# Reshaping a nanobody against a Streptomyces alpha-ketoglutarate decarboxylase

The starting design is a 125-residue nanobody that sits against the beta strands of a Streptomyces alpha-ketoglutarate decarboxylase, whose sequence here may be just one domain.

Target: MKGYNVKGGRVVFDIGDSAAELVSATPAAGWQMQVWTQPTWIRVTFTQDGHEVSVFCTWNGHPPMVQFDER

Starting nanobody: EVQLVESGGGLVQPGGSLRLSCAASGFTFGLYLMSWVRQAPGKGLEWVATIFRRGILTYYVDSVKGRFTISRDNAKKSLYLQMNSLRAEDTAVYYCARPEGNYISPNGSMKYSHRGQGTLVTVSS

Computed backbone of the complex, before any changes:
Amino acid sequence: MKGYNVKGGRVVFDIGDSAAELVSATPAAGWQMQVWTQPTWIRVTFTQDGHEVSVFCTWNGHPPMVQFDER
Amino acid sequence: EVQLVESGGGLVQPGGSLRLSCAASGFTFGLYLMSWVRQAPGKGLEWVATIFRRGILTYYVDSVKGRFTISRDNAKKSLYLQMNSLRAEDTAVYYCARPEGNYISPNGSMKYSHRGQGTLVTVSS
Repeated sequence: MKGYNVKGGRVVFDIGDSAAELVSATPAAGWQMQVWTQPTWIRVTFTQDGHEVSVFCTWNGHPPMVQFDER
Repeated sequence: EVQLVESGGGLVQPGGSLRLSCAASGFTFGLYLMSWVRQAPGKGLEWVATIFRRGILTYYVDSVKGRFTISRDNAKKSLYLQMNSLRAEDTAVYYCARPEGNYISPNGSMKYSHRGQGTLVTVSS
């Protein structure tokens, strides 16, 4: 399992060789959270006052990769 | 055709317990997030709990935390809600529901693509 702390929350993935699952997603106080779970990707987005911090785990055509985006 | 059929509702005293069940058919149950929602008399629809595909990750509305437990059995295509320490304000029709797009926002707005007919839970002395 791999955990990631970002501004706005914490996410834990169970990362395998060819797929991943979401194990935990917890927003920080004052942040809203949105979660999408799809066959080959997961997105968790934390939002406060127009700021978005996203954690992506994707494995469409490759081993699972984690990427971050802050806006 | 997606079908969700709830059962297990009834009349119970405050402090009592009930276990709700939902039988699902017409879709690959194990690929979908599942929720319980409820509607008290004269009120709008309130989200209660959501369970993720593997049955490990769960989220609850604050008013039921520590009292209700959502669970699922993917082999039996079934969703459950164990309700303990019931209160009068838990009186509602409870619905088994499938979140639209496998999307949830526990502290925001959610939409459901499907829900069942509901099962009535009445908590009264």

All structures and binding outcomes here are computational estimates, and none has been measured. Numbering runs sequentially along each chain, without an antibody scheme.

The nanobody's CDR3 lies alongside a target strand, pairing the backbones of its Asn102 and Ile104 with target Thr37 and Val35. Between them, binder Tyr103 rests on target Gln34 and Trp36. From CDR2, Phe52, Leu57 and Tyr59 cover neighbouring surface, while Arg53 and Arg54 form salt bridges with target Glu21 and Asp14, respectively. Each round modifies the best design so far, called the reference.

## Round 1: R54F/N107S

Carrying R54F/N107S, the binder is predicted to interact far more weakly than the starting design, which remains the reference. The replacements remove the charge that paired with target Asp14 and shorten a side chain that hydrogen-bonded to the backbone of target Trp31 and Met33. No reliable pose emerges, and either loss could be responsible.

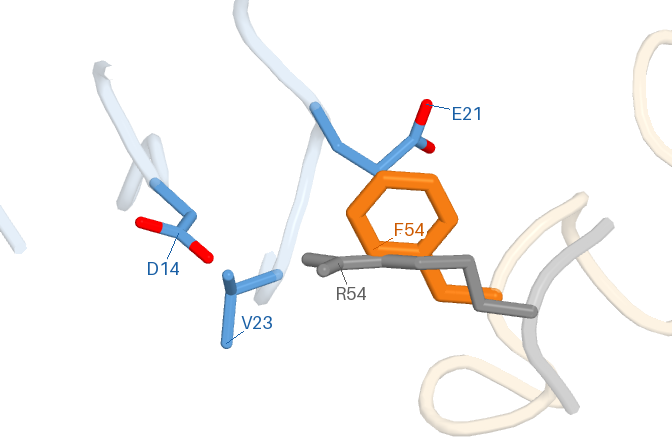
R54F beside target Asp14, Glu21 and Val23, with the old side chain gray, the new one orange and target residues blue. Each close-up shows one of several predicted models, with close polar atoms joined by dashes; the description keeps to bonds found in a majority of the models.

## Round 2: S109N/Y112F

Against the target, the S109N/Y112F form performs better in the prediction and becomes the reference. Neither CDR3 position makes a persistent target contact before or after, and binder Tyr103 loses its hydrogen bond to target Gln34. The contacts do not explain the gain.

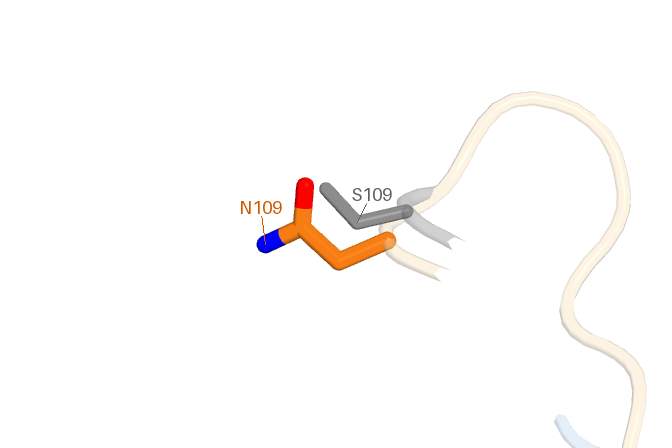
S109N, with no target residue near enough to draw.

## Round 3: L33Q/N102S

The computed verdict on L33Q/N102S is much worse binding. Binder Leu33, in CDR1, and Asn102 both lay against target Thr37, with Asn102 also hydrogen-bonding to its backbone. The variant cannot be placed with confidence; perhaps a more polar side chain and a shorter one together cover that threonine poorly.

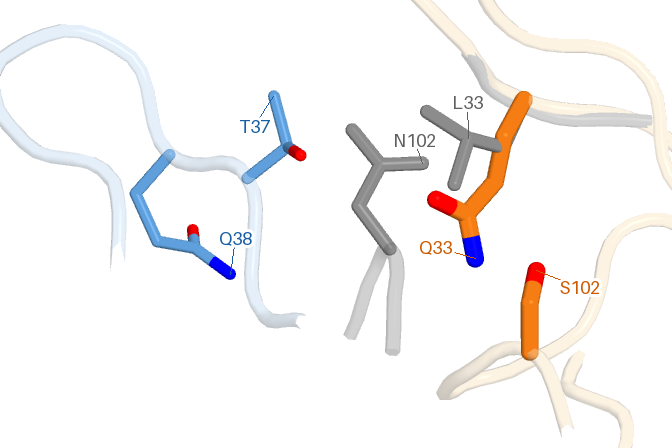
L33Q/N102S laid onto the earlier design's pose, near target Thr37 and Gln38.

## Round 4: R53K/Y103L

Mutant R53K/Y103L shows diminished binding in the model. Binder Lys53 keeps the positive charge but loses the salt bridge to target Glu21, only grazing Thr37 and Gln38. Binder Leu103 still meets target Gln34 and Trp36, though without a flat ring. Either replacement could contribute, and contacts gained by binder Phe52 and Asn107 do not compensate.

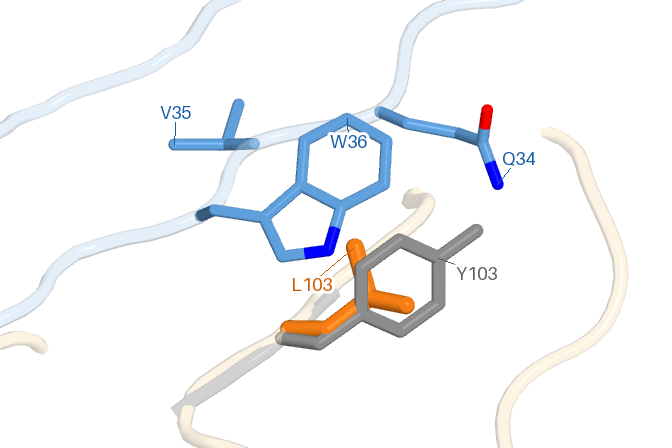
Y103L beside target Gln34, Val35 and Trp36.

## Round 5: N102F

In this model, N102F appears to leave the binder far worse at binding the target. The asparagine both touched target Thr37 and hydrogen-bonded to its backbone. Phenylalanine has no polar side-chain group, which may matter here, but without a trustworthy pose the cause stays uncertain.

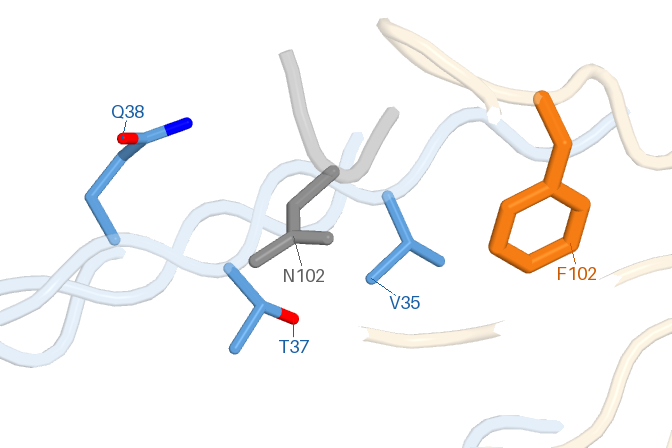
N102F laid onto the earlier design's pose, near target Val35, Thr37 and Gln38.

## Round 6: Y32H/I104F

Variant Y32H/I104F behaves as an improved binder in the prediction, and both replacements are carried forward. Binder Phe104 keeps the backbone pairing and packing with target Val35, while CDR1 position 32 still has no lasting target contact. Elsewhere, binder Phe52 and Asn107 pick up target Thr37 and Gln32, and binder Arg53 hydrogen-bonds to the backbone of target Gln38. The ring plausibly suits this hydrophobic patch, although its effect is not isolated.

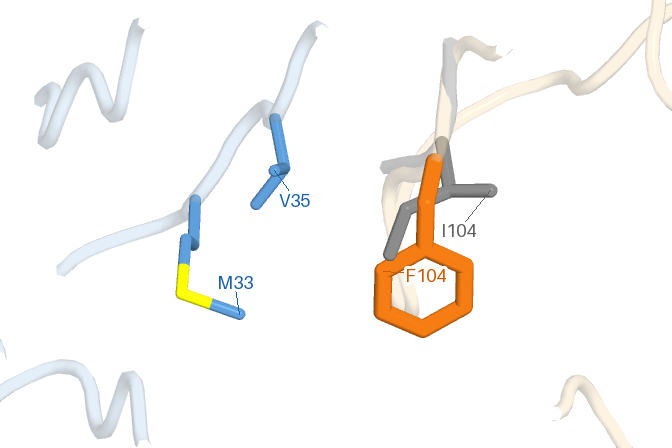
I104F beside target Met33 and Val35.

## Round 7: G101D/F104W

With G101D/F104W, the modelled interaction is far weaker than that of the reference, and no dependable pose is found. Binder Gly101 bonded through its backbone to target Gln38, and binder Phe104 sat on target Val35. Aspartate may crowd the first site, or tryptophan may overfill the second.

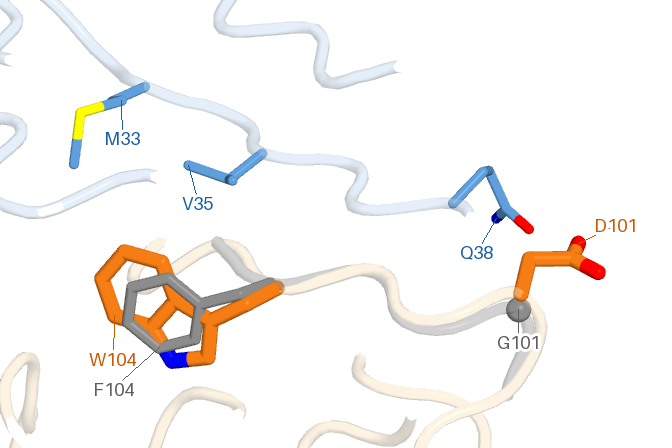
G101D/F104W with target Met33, Val35 and Gln38.

## Round 8: R54K/F104L

The R54K/F104L form is predicted to perform worse than the reference. Binder Lys54 still touches target Glu21 but loses the salt bridge to Asp14, again suggesting that charge alone cannot stand in for arginine's longer, forked side chain. Binder Leu104 keeps its backbone bond to target Val35 but no longer packs against it, so both positions give something up.

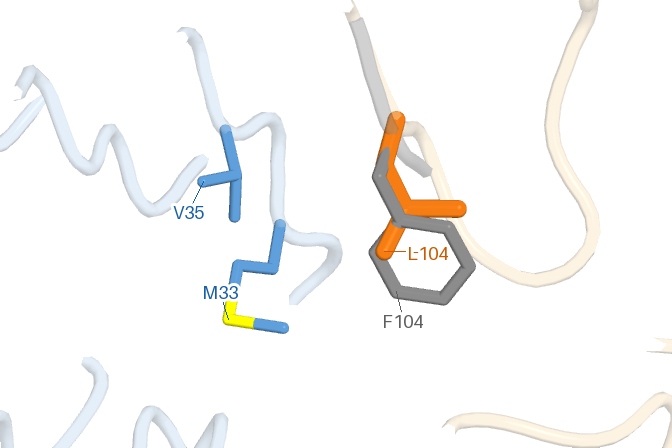
F104L beside target Met33 and Val35.

## Round 9: G30S/Y103L

For G30S/Y103L, the computed verdict is worsened binding. CDR1 position 30 makes no consistent target contact in either form. Binder Leu103 holds target Trp36 but lets go of Gln34, and binder Ser105 loses its contacts with target Met33 and Gln34. That makes the leucine the likelier cause.

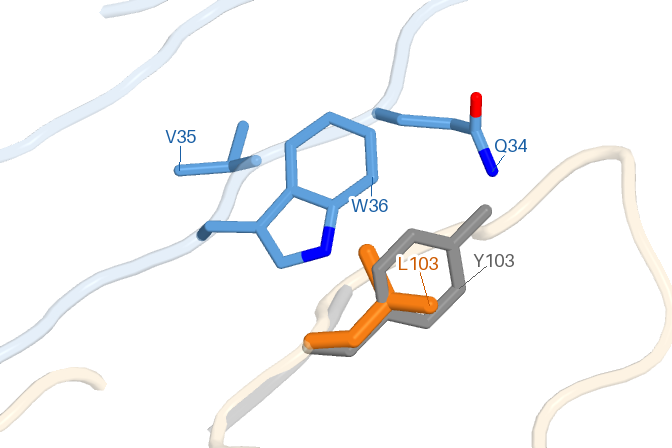
Y103L against target Gln34, Val35 and Trp36.

## Round 10: F52M/R53S

In mutant F52M/R53S, predicted binding is greatly diminished. Binder Phe52 covered target Leu22, Val35 and Thr37, while its neighbour Arg53 engaged target Glu21 and Gln38. A rigid ring and a charge disappear together, and with no convincing pose their contributions cannot be separated.

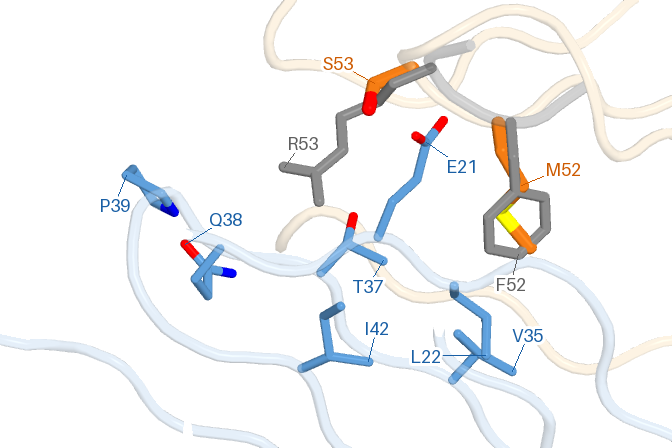
F52M/R53S among target residues including Glu21, Leu22, Val35, Thr37 and Gln38.

## Round 11: N102Y/S105M

In this model, N102Y/S105M leaves the binder about as good as before, and the reference stays. Binder Tyr102 preserves the backbone pairing and lies across target Thr37, Gln38 and Pro39. Binder Met105 still touches target Gln34 but lacks serine's hydrogen bond to the Met33 backbone. Gains and losses may cancel. A ring can evidently fit at position 102, so bulk alone seems not to explain N102F.

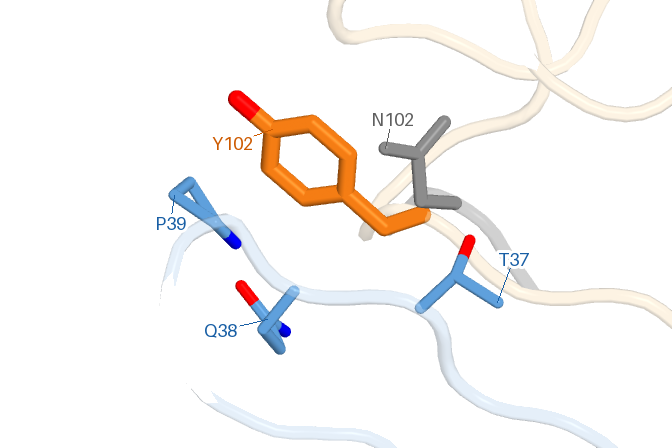
N102Y beside target Thr37, Gln38 and Pro39.

## Round 12: Y103L

Variant Y103L behaves as a compromised binder in the calculation. As in round 9, leucine retains target Trp36 but loses Gln34, and binder Ser105 loses its bond to the backbone of target Met33. This replacement alone is therefore costly, probably because a broad ring spans the two target side chains better.

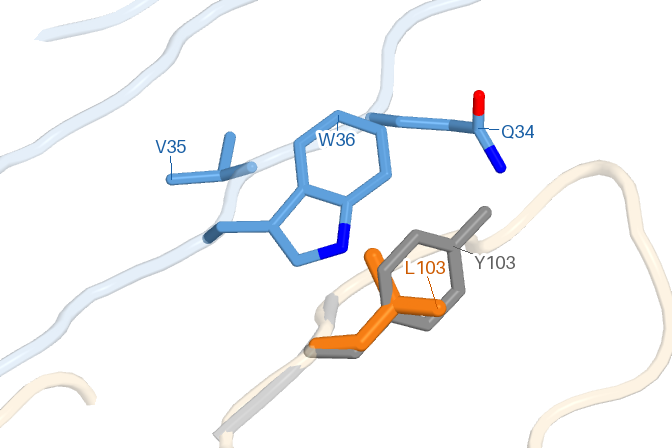
Y103L with target Gln34, Val35 and Trp36.

## Round 13: Y103D

Carrying Y103D, the binder forms a far weaker predicted interaction than the reference and has no well-defined pose. Aspartate puts a small, charged group where the ring covered target Gln34 and Trp36. It presumably offers less packing than leucine and is harder to strip of water.

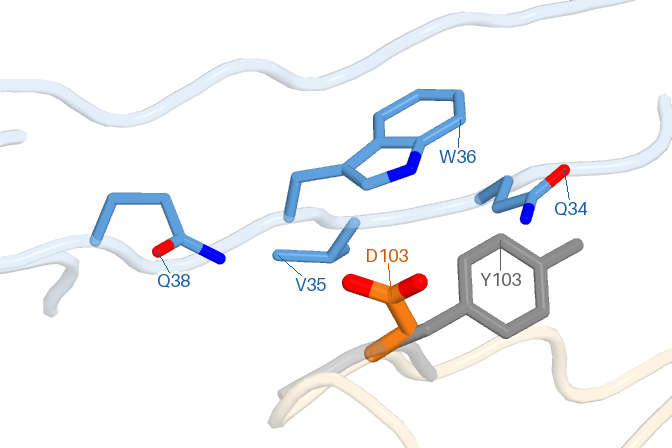
Y103D near target Gln34, Val35 and Trp36.

## Round 14: Y103G/N107S

Against the target, the Y103G/N107S form is expected to perform far worse than the reference. Binder Gly103 merely brushes target Val35 and Trp36, whereas binder Ser107 keeps the contact with target Gln32. The missing ring is the more plausible cause.

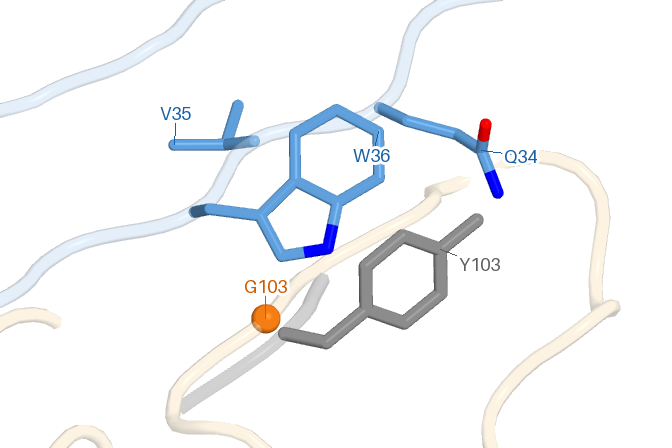
Y103G near target Gln34, Val35 and Trp36.

## Round 15: G101L/S105G

The modelled verdict on G101L/S105G is sharply worsened binding, with no credible pose. Leucine adds bulk where the binder backbone bonded to target Gln38, and glycine removes the serine that engaged target Met33 and Gln34. Position 101 may have little room, though it has changed only alongside other replacements.

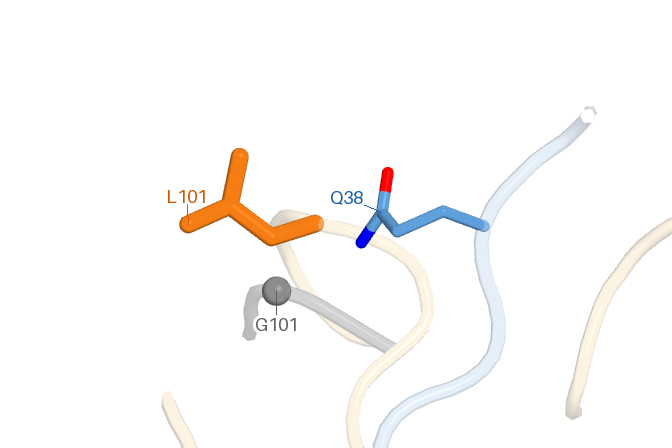
G101L beside target Gln38.

## Round 16: R53P/F112Y

Mutant R53P/F112Y has diminished binding in the prediction. Binder Pro53 gives up the links to target Glu21 and Gln38, although binder Arg54 now bridges to Glu21. Restoring tyrosine at binder position 112 adds no stable contact, but it undoes part of round 2 and may share responsibility.

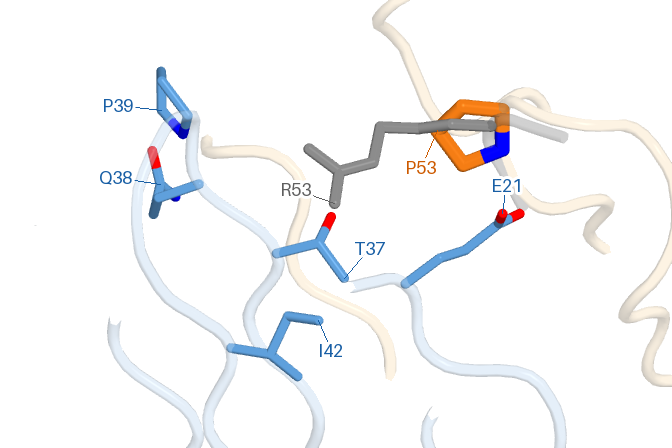
R53P among target residues including Glu21, Thr37 and Gln38.

## Round 17: R53Y

In this model, R53Y appears to make the binder much worse at binding. Tyrosine trades the salt bridge with target Glu21 for packing and hydrogen bonds at Thr37, while binder Asn102 loses a hydrogen bond to that threonine's backbone. Binder Arg54 again picks up target Glu21, without rescuing the result. The ring may be competing with CDR3 for the same site.

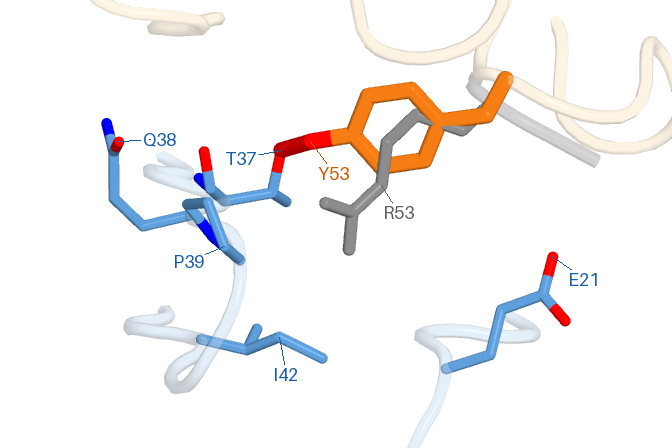
R53Y among target residues including Glu21, Thr37 and Gln38.

## Round 18: P106A

Variant P106A is predicted to be an improved binder and becomes the reference. Alanine still rests on target Met33 and adds a backbone-to-backbone hydrogen bond with it. Proline has no amide hydrogen to donate, so replacing it probably lets the strand pairing extend. Binder Phe104 also reaches target Met33. These gains apparently outweigh binder Ser105 losing its contacts and binder Arg53 losing its bond to target Gln38.

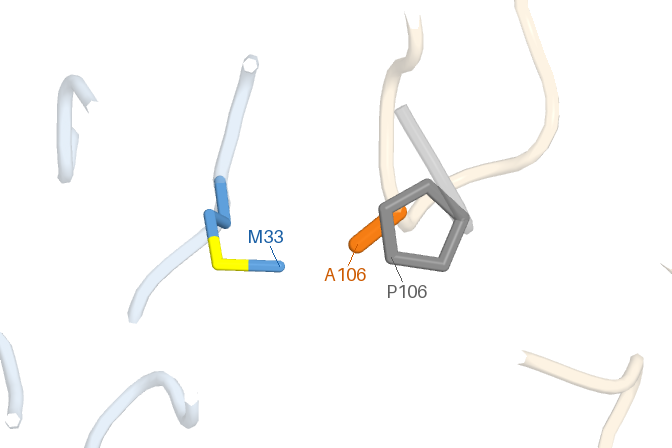
P106A beside target Met33.

## The resulting design and what the target wants

The best design carries Y32H/I104F/P106A/S109N/Y112F. It is predicted to bind far better than the start, with a confidently modelled interface.

Final nanobody: EVQLVESGGGLVQPGGSLRLSCAASGFTFGLHLMSWVRQAPGKGLEWVATIFRRGILTYYVDSVKGRFTISRDNAKKSLYLQMNSLRAEDTAVYYCARPEGNYFSANGNMKFSHRGQGTLVTVSS

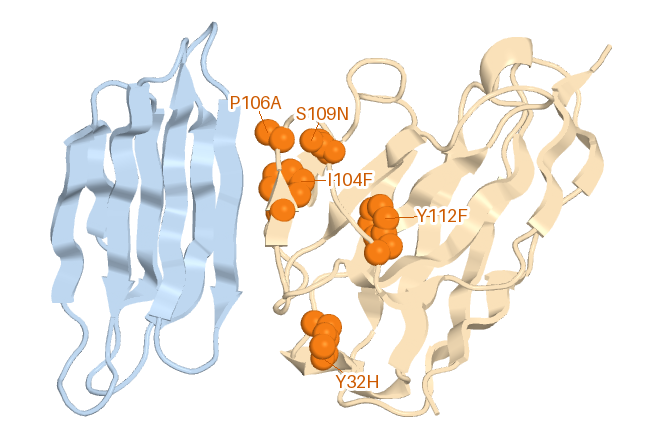
The final complex, with the target pale blue, the binder pale orange and side chains that differ from the start as orange spheres.

The predictions favor a CDR3 that pairs like an extra strand, with binder positions 102, 104 and 106 bonding to the backbone of target Thr37, Val35 and Met33. Alanine is preferred to proline at 106. Asparagine serves at 102, where tyrosine is tolerated alongside S105M but phenylalanine alone fares badly. For packing, the models favor binder Tyr103 over target Gln34 and Trp36, and binder Phe104 over target Met33 and Val35. In CDR2 they favor Arg53 and Arg54 facing target Glu21 and Asp14.

The clearest replacements to avoid are leucine or aspartate at binder position 103 and tyrosine at 53. Paired replacements argue more tentatively for keeping binder Leu33, Phe52 and Gly101, and against lysine for either arginine or leucine or tryptophan at 104. The predictions also favor S109N/Y112F, for reasons the contacts do not reveal.